Redesigning a nanobody against a Uma2 family endonuclease

The target is a Uma2 family endonuclease from the Chromatiaceae, or possibly one domain of it. The site is a stretch of helix together with a nearby strand and loop, and the binder is a nanobody of 122 residues. All structures and changes in binding described here are computed, with each outcome based on how a structure prediction model rates the variant's interface.

Target sequence: MQWSEVIADTTLADLPYKIEMNEWGKIEMSPATNFHSGLQMEIAVLLRELLKDGKSYAEISIETAKNVKVADVVWASNQFLSQYGLETPYHVAPEICVEVMSPSNTEREMLMKTELYLERGAQEVWICLATGQLRFFTSAGQQTHSPLCPDFPTVIQP

Starting nanobody: QVQLQESGGGLVQAGDSLRLSCTTSGSTFSDLSMGWFRQAPGEEREFGASISMVDRTNYADSVKGRFTISRDNAKNTVYLQMNSLKAEDTAVYYCAASLGLPNRDSEYYDYWGQGTQVTVSS

The predicted pose of the binder on its target:
Amino acid sequence: MQWSEVIADTTLADLPYKIEMNEWGKIEMSPATNFHSGLQMEIAVLLRELLKDGKSYAEISIETAKNVKVADVVWASNQFLSQYGLETPYHVAPEICVEVMSPSNTEREMLMKTELYLERGAQEVWICLATGQLRFFTSAGQQTHSPLCPDFPTVIQP
Amino acid sequence: QVQLQESGGGLVQAGDSLRLSCTTSGSTFSDLSMGWFRQAPGEEREFGASISMVDRTNYADSVKGRFTISRDNAKNTVYLQMNSLKAEDTAVYYCAASLGLPNRDSEYYDYWGQGTQVTVSS
């Protein structure tokens, strides 16, 4: 199943689920909590405030080696946006991709998504734990702070 | 626990090739991130190469273009193909594994092999 078919399917519209595709071409649905949504929004707002030369977005689809994944938050530079616009899905990952852990996620899933986004060109991938603690990753490995946004706190509240 | 066993080291001439192997046991190999580090006499252990669970690779500048890391999940084995060897590649080579993501910093690896000696004569 192609992502364009998923987007066009009206039976999937307005469902209260995050929709992705797995490596076998099947749809995966993940319920969201209000806490998860709050963390996601707080991260997006703060990224927009701290990194003025781009924009943050929620729920961004990215074509990966293991099919389309949906990043909870991205930050994309003005240069990235001028080149790729808001194409759906992206075939190159925005500079910062953020995943917020939810009860339906495993650590293995988050680490897998991290590697997939890095492979697609993300400069940084962040994992936000359910506690609000952030982990920052680059191609060189885990970092203590974001190289692109060093003032971003290591703990966030919704 | 993960057990790591390196093999394939030895004495070779400058310009030669050598392939190191590292076999794992005790965990699901496909979930592991793997790395190769090396330590020359009198020097600190340094990063050589890493490969993630999705086959994303990373190389130290000193070996990029000459060394290739790869993995075979069916054999629970990671390889380091070393081409165009130089005298400065002489070191003990260590295989490392992590349940997390690969890292250039050795402190992020939980499991280590005993090492295999590679000696490159000029």

Numbering runs sequentially along each chain, without an antibody scheme. On the target, the helix spans the site from Arg108 to Glu119, the strand supplies Phe137, and the loop runs from Ser139 to Gln142. The nanobody's CDR1 meets target Arg108 through Asp31, its CDR2 lies along the helix, and its CDR3 reaches from helix to loop.

The first round makes R104V in CDR3, which is predicted to be beneficial. Binder Arg104 rests against target Ala140 and shares a backbone-to-backbone hydrogen bond with it, and valine does the same. Such a bond needs no particular side chain, and a compact nonpolar group may suit alanine better than a long charged one. Still, the contacts do not explain the gain, especially as binder Arg56 loses its hydrogen bond to the backbone of target Ser139. This variant becomes the best design so far.

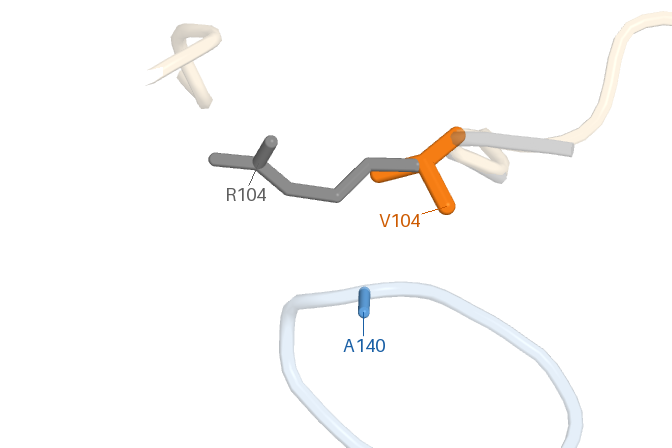
R104V beside target Ala140, with the old side chain in gray, the new one in orange and target residues in blue. Only one of the repeated predictions is pictured each time, with dashes for its possible hydrogen bonds; the discussion ignores those that don't recur across predictions.

Round two tries R56E/L99T/Y108R, and the calculation strongly disfavors it. Before the change, binder Arg56 forms a salt bridge with target Glu115 and leans on Leu118 and Glu119, binder Leu99 grazes target Leu111, and binder Tyr108 lies against target Gln142. The variant has no reliable binding pose. Placing a negative charge beside two glutamates is a plausible cause, though any of the substitutions could contribute.

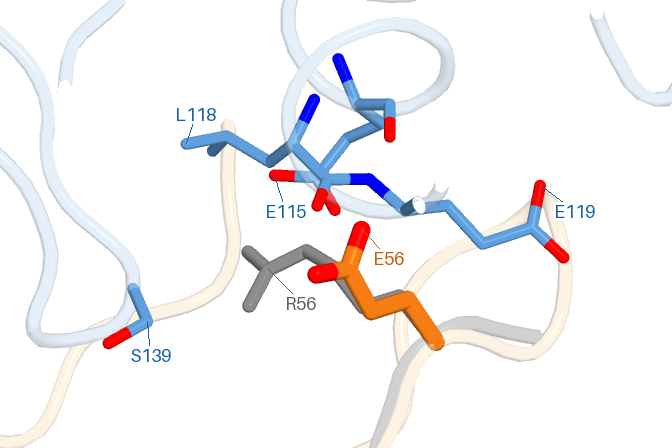
R56E laid onto the earlier design's pose, with target Glu115, Leu118, Glu119 and Ser139.

In round three, Y108D alone is predicted to be highly damaging. The binder's tyrosine ring offers a broad surface to target Gln142, whereas the short aspartate makes no lasting contact. Binder Asn103 also loses touch with target Gly141, suggesting that the tyrosine helps hold CDR3 against the target loop.

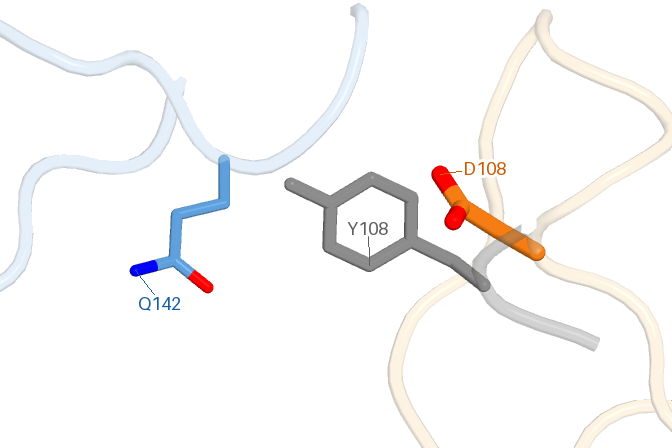
Y108D with target Gln142.

V54H/N103I, in round four, is predicted to be severely deleterious. Binder Val54 had been nestled against target Met112, Glu115 and Leu116, and binder Asn103 against Gly141, but the variant cannot be placed with confidence. A polar histidine ring may fit poorly on that largely greasy patch, or isoleucine may crowd the target loop. The two effects cannot be separated.

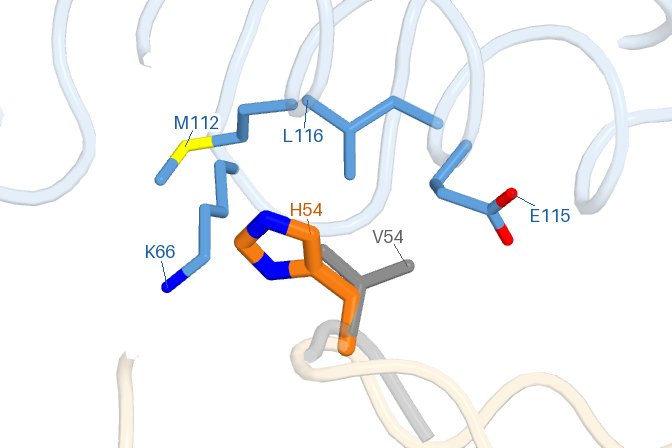
V54H laid onto the earlier design's pose, with target Lys66, Met112, Glu115 and Leu116.

Round five tests L101I, which is predicted to be neutral. Like leucine, the binder's isoleucine sits among target Leu111, Thr114, Glu115 and Phe137, although neighboring binder Pro102 comes away from Glu115. This mostly hydrophobic spot between helix and strand appears to accept either branching pattern. With nothing gained, leucine stays.

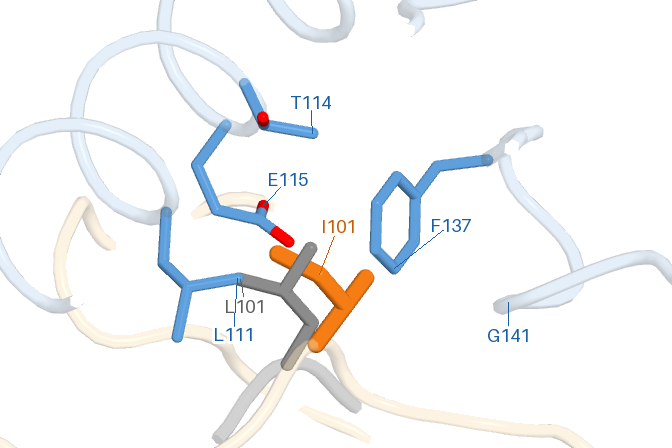
L101I with target Leu111, Thr114, Glu115, Phe137 and Gly141.

The calculation heavily disfavors round six's D31E/N103L. Binder Asp31 had formed a salt bridge with target Arg108, and binder Asn103 had touched Gly141; no dependable pose emerges for the variant. Glutamate preserves the charge, while leucine replaces a polar amide with a nonpolar group beside the target's backbone, so the latter is the likelier suspect.

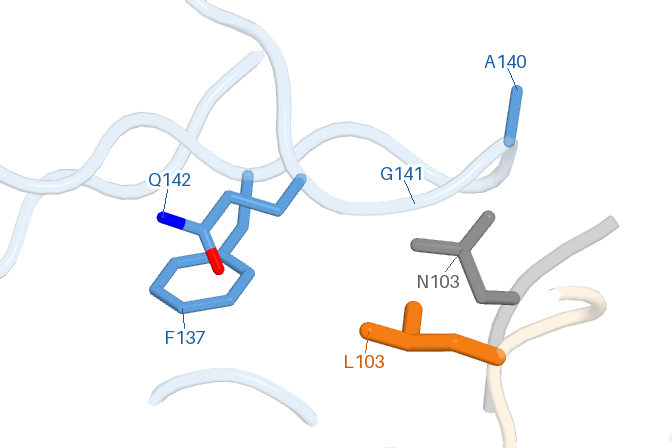
N103L with target Phe137, Ala140, Gly141 and Gln142.

Round seven brings V54I/N103L, also predicted to be very damaging. Without a credible pose, there is nothing to compare with binder Val54's contacts on the helix or Asn103's on the loop. Isoleucine adds only one carbon to valine. The recurring feature of rounds four, six and seven is a larger hydrophobic residue at binder position 103, which points to that change without isolating it.

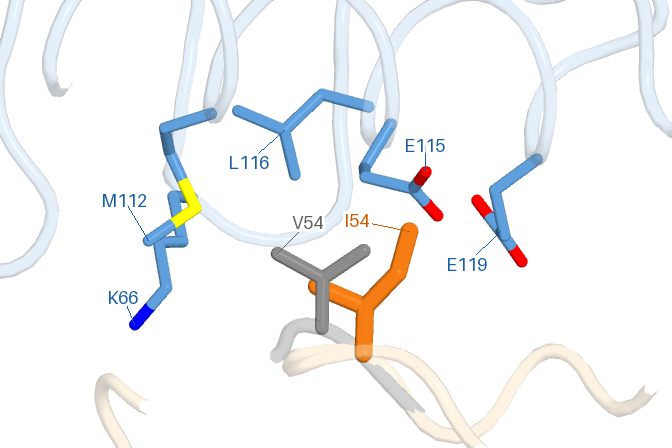
V54I with target Lys66, Met112, Glu115, Leu116 and Glu119.

In round eight, D31E/S52G/R56N is predicted to be tolerated, with no real gain. Binder Glu31 keeps the salt bridge to target Arg108, strengthening the suspicion about N103L in round six. Gly52 gives up serine's hydrogen bond to target Glu115, and Asn56 loses the salt bridge and the Leu118 contact, touching only Glu119. Meanwhile the backbones of binder Met53 and Val54 form hydrogen bonds to Glu115, and Met53 reaches target Leu111. Glycine may make room for the backbone to serve the glutamate instead. These substitutions are not kept.

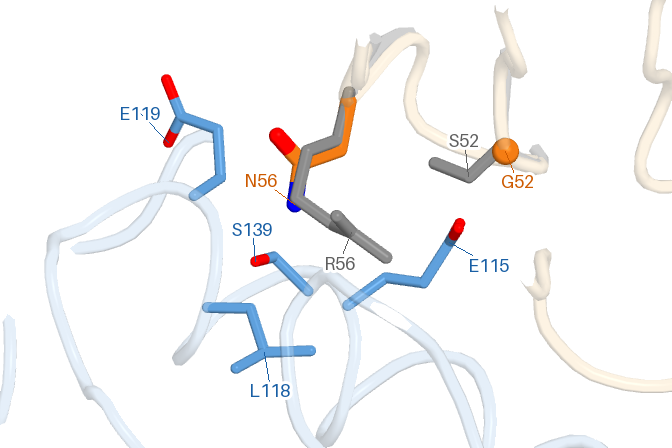
R56N and S52G with target Glu115, Leu118, Glu119 and Ser139.

P102A, the substitution in round nine, is predicted to be neutral. Binder Pro102 rests on target Glu115, while alanine, which has the backbone NH that proline lacks, hydrogen bonds to it. Binder Arg56 also regains its bond to the Ser139 backbone, but binder Asn103 and Tyr108 lose contact with target Gly141 and Gln142. Gains and losses seem to cancel, and proline remains.

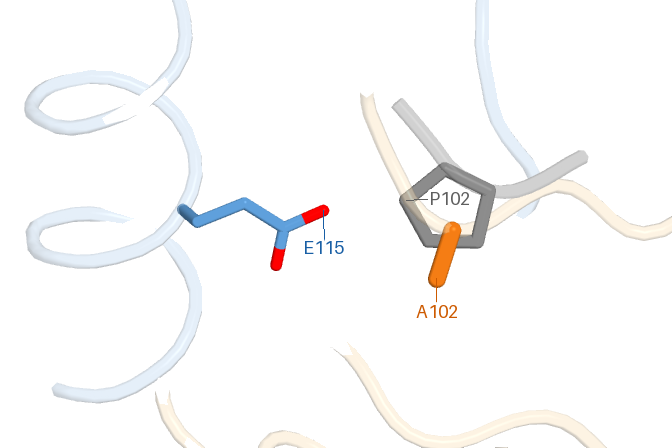
P102A with target Glu115.

Round ten combines L101A/P102W/N103L and is strongly disfavored by the calculation. These consecutive CDR3 residues had spanned the site from target Leu111 and Glu115 to Phe137 and Gly141, and the variant finds no convincing pose. Alanine removes most of a hydrophobic anchor, tryptophan adds considerable bulk, and the suspect leucine returns at position 103. Any of these could be responsible.

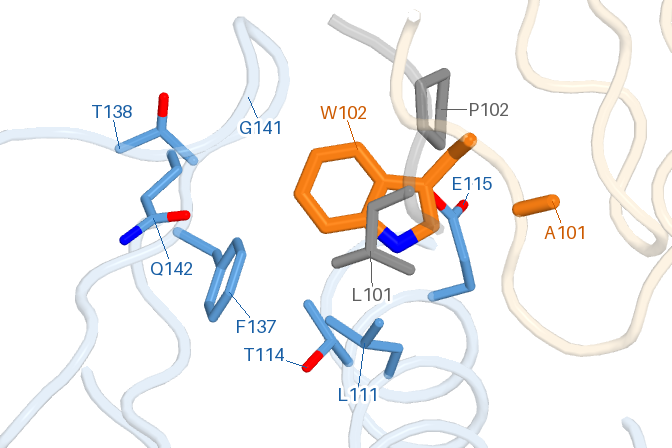
P102W and L101A with target Leu111, Thr114, Glu115, Phe137, Thr138, Gly141 and Gln142.

For round eleven, R56Y/N58T/P102H is predicted to be deleterious. Binder Tyr56 lies against target Leu118, Glu119 and Ser139 but cannot replace arginine's salt bridge to Glu115. Thr58 only brushes Ser139, losing asparagine's hydrogen bond to its backbone, and binder Ser52 loses its bond to Glu115. His102, unlike proline, hydrogen bonds to both Glu115 and the Ser139 backbone. Those new CDR3 bonds apparently fail to make up for what CDR2 surrenders.

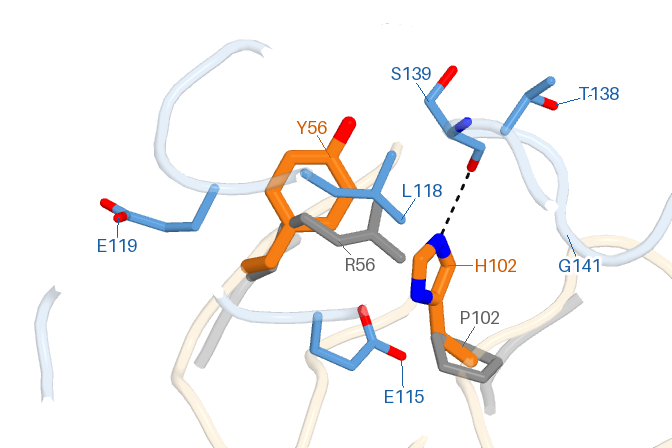
R56Y and P102H with target Glu115, Leu118, Glu119, Thr138, Ser139 and Gly141.

Round twelve makes R56K, which is predicted to be severely damaging. Binder Arg56's contacts with target Glu115, Leu118 and Glu119 give way to an uncertain pose, even though the positive charge remains. Arginine's flat guanidinium group may provide reach and bonding geometry that lysine lacks. Asparagine was tolerated here in round eight, but with accompanying substitutions and new backbone bonds to Glu115, so the need for arginine probably depends on its surroundings.

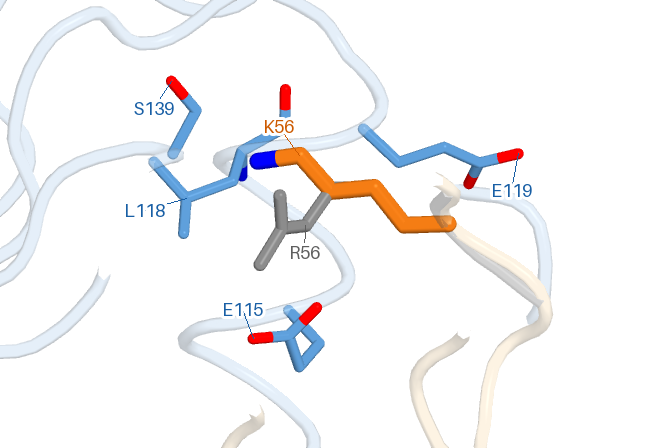
R56K laid onto the earlier design's pose, with target Glu115, Leu118, Glu119 and Ser139.

The calculation disfavors L101M in round thirteen. The binder's methionine touches target Leu111, Thr114, Glu115 and Phe137 just as leucine does, so the contacts leave the decline unexplained. Since isoleucine was tolerated, one inference is that this spot prefers a compact, branched side chain to a long, flexible one.

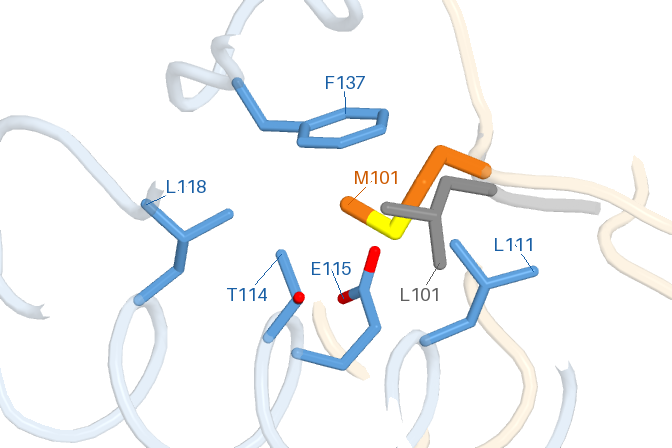
L101M with target Leu111, Thr114, Glu115, Leu118 and Phe137.

In round fourteen, M53F/L101V is predicted to be highly advantageous. In the design it is compared with, binder Met53 touches only target Glu115, whereas Phe53 spreads across Lys66, Met112, Glu115 and Leu116. Val101 exchanges target Leu111 for Leu118 and retains Thr114, Glu115 and Phe137. Binder Val54 picks up target Ala65 and Glu119, and the hydrogen bond to the Ser139 backbone passes from binder Asn58 to Arg56, while Pro102 leaves Glu115. A broad aromatic ring plausibly covers the helix's nonpolar surface better, but the credit belongs to the pair. Both are carried into the new best design so far.

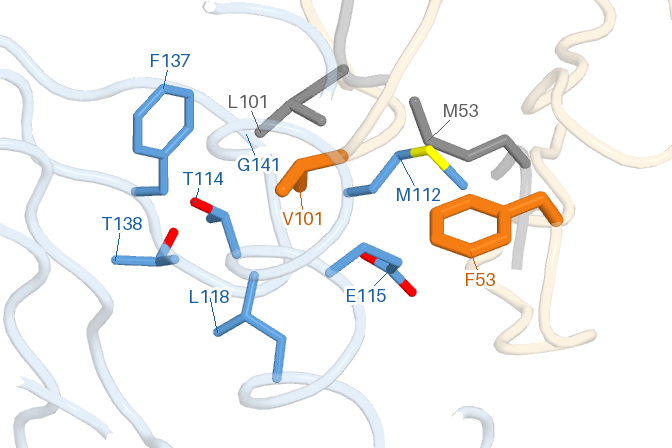
L101V and M53F with target Met112, Thr114, Glu115, Leu118, Phe137, Thr138 and Gly141.

Round fifteen introduces V54I/V101I/N103S, and the calculation favors it. Binder Ile54 leaves target Ala65 but adds Met112 and Leu116 to its contacts with Glu115 and Glu119. Ile101 recovers target Leu111 in place of Leu118. Ser103 trades asparagine's contact with Gly141 for a hydrogen bond to the Ala140 backbone. Elsewhere, binder Phe53 shifts from Lys66 and Leu116 toward Arg108 and Leu111, binder Asp31 adds a backbone hydrogen bond to Arg108, and Arg56 releases Ser139. Fuller packing on the helix and a small polar group at the loop could both help, and V54I's presence here casts further suspicion on N103L in round seven. All three substitutions join the best design so far.

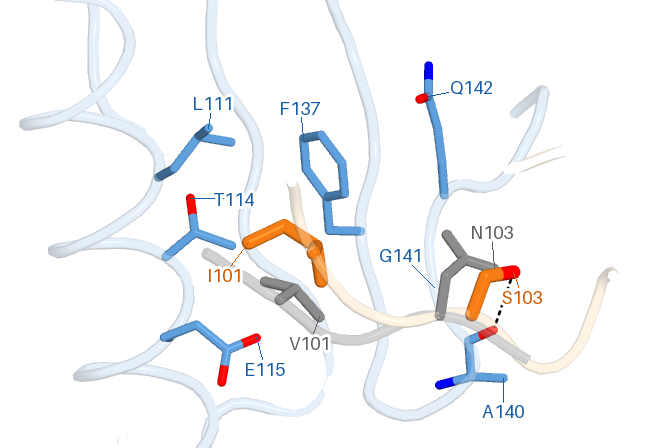
V101I and N103S with target Leu111, Thr114, Glu115, Phe137, Ala140, Gly141 and Gln142.

I54V/Y108A, in round sixteen, is predicted to be deleterious. Back at valine, binder position 54 keeps target Glu115 and Glu119 but loses Met112 and Leu116. Binder Ala108 no longer holds a contact with the target, where tyrosine had reached Gln142. Both substitutions remove packing surface, and the second echoes round three, though their shares of the loss are unknown.

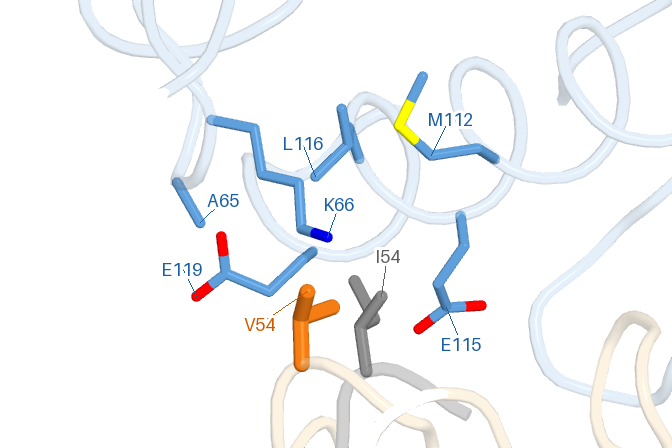
I54V with target Ala65, Lys66, Met112, Glu115, Leu116 and Glu119.

Round seventeen tries S52T/F53L, which is predicted to be very damaging. Binder Ser52 had hydrogen bonded to target Glu115, and Phe53 had covered Arg108, Leu111, Met112 and Glu115; the variant has no trustworthy pose. Threonine keeps the hydroxyl, but its extra methyl may crowd a position where glycine was tolerated, and leucine lacks the ring's flat face. Neither substitution is tested alone.

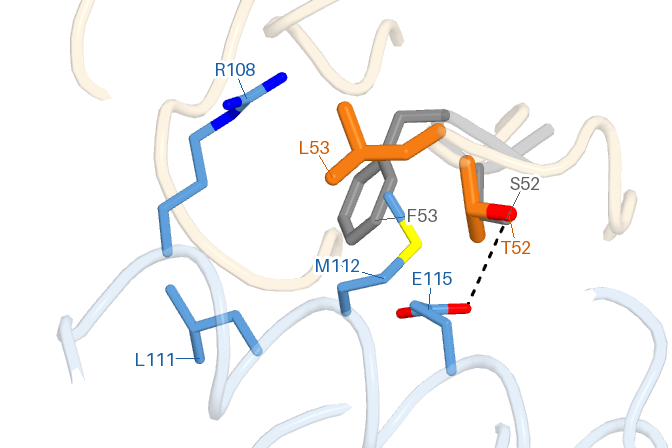
F53L and S52T with target Arg108, Leu111, Met112 and Glu115.

The best design overall comes from round fifteen and differs from the start by M53F/V54I/L101I/N103S/R104V. Its interface is modelled with confidence and is predicted to be far better than the original.

Final nanobody: QVQLQESGGGLVQAGDSLRLSCTTSGSTFSDLSMGWFRQAPGEEREFGASISFIDRTNYADSVKGRFTISRDNAKNTVYLQMNSLKAEDTAVYYCAASLGIPSVDSEYYDYWGQGTQVTVSS

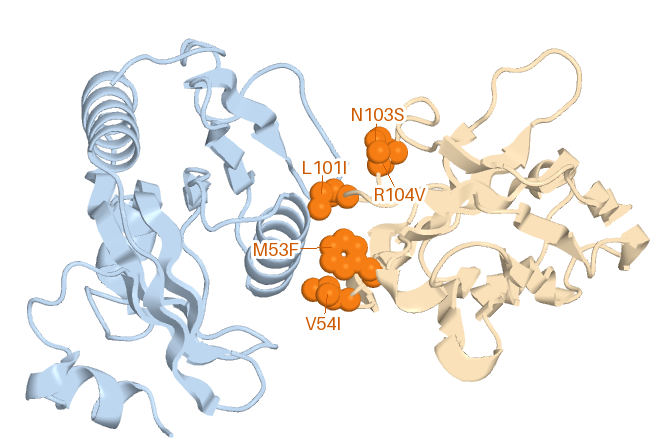
The whole final complex, with the target in pale blue, the binder in pale orange and side chains that differ from the start as orange spheres.

Against this target, the predictions favor a binder that supplies polar partners for Glu115 and covers the nonpolar surface around it. Binder Ser52 and Arg56 provide the partners, although a glycine-containing variant manages with backbone bonds. The covering comes from an aromatic ring at binder position 53 and branched hydrophobic side chains at 54 and 101, facing target Leu111, Met112, Leu116 and Phe137. An acidic residue at binder position 31 pairs with target Arg108. Along the target loop, the favored arrangement has binder Asn58 bonded to the Ser139 backbone, a small polar residue at 103 and valine at 104 beside Ala140, and tyrosine at 108 against Gln142.

The clearest things to avoid in the binder, each disfavored on its own, are lysine at 56, methionine at 101 and aspartate at 108. Combined substitutions also argue, less directly, against leucine or isoleucine at 103, a negative charge at 56 and added bulk at 52.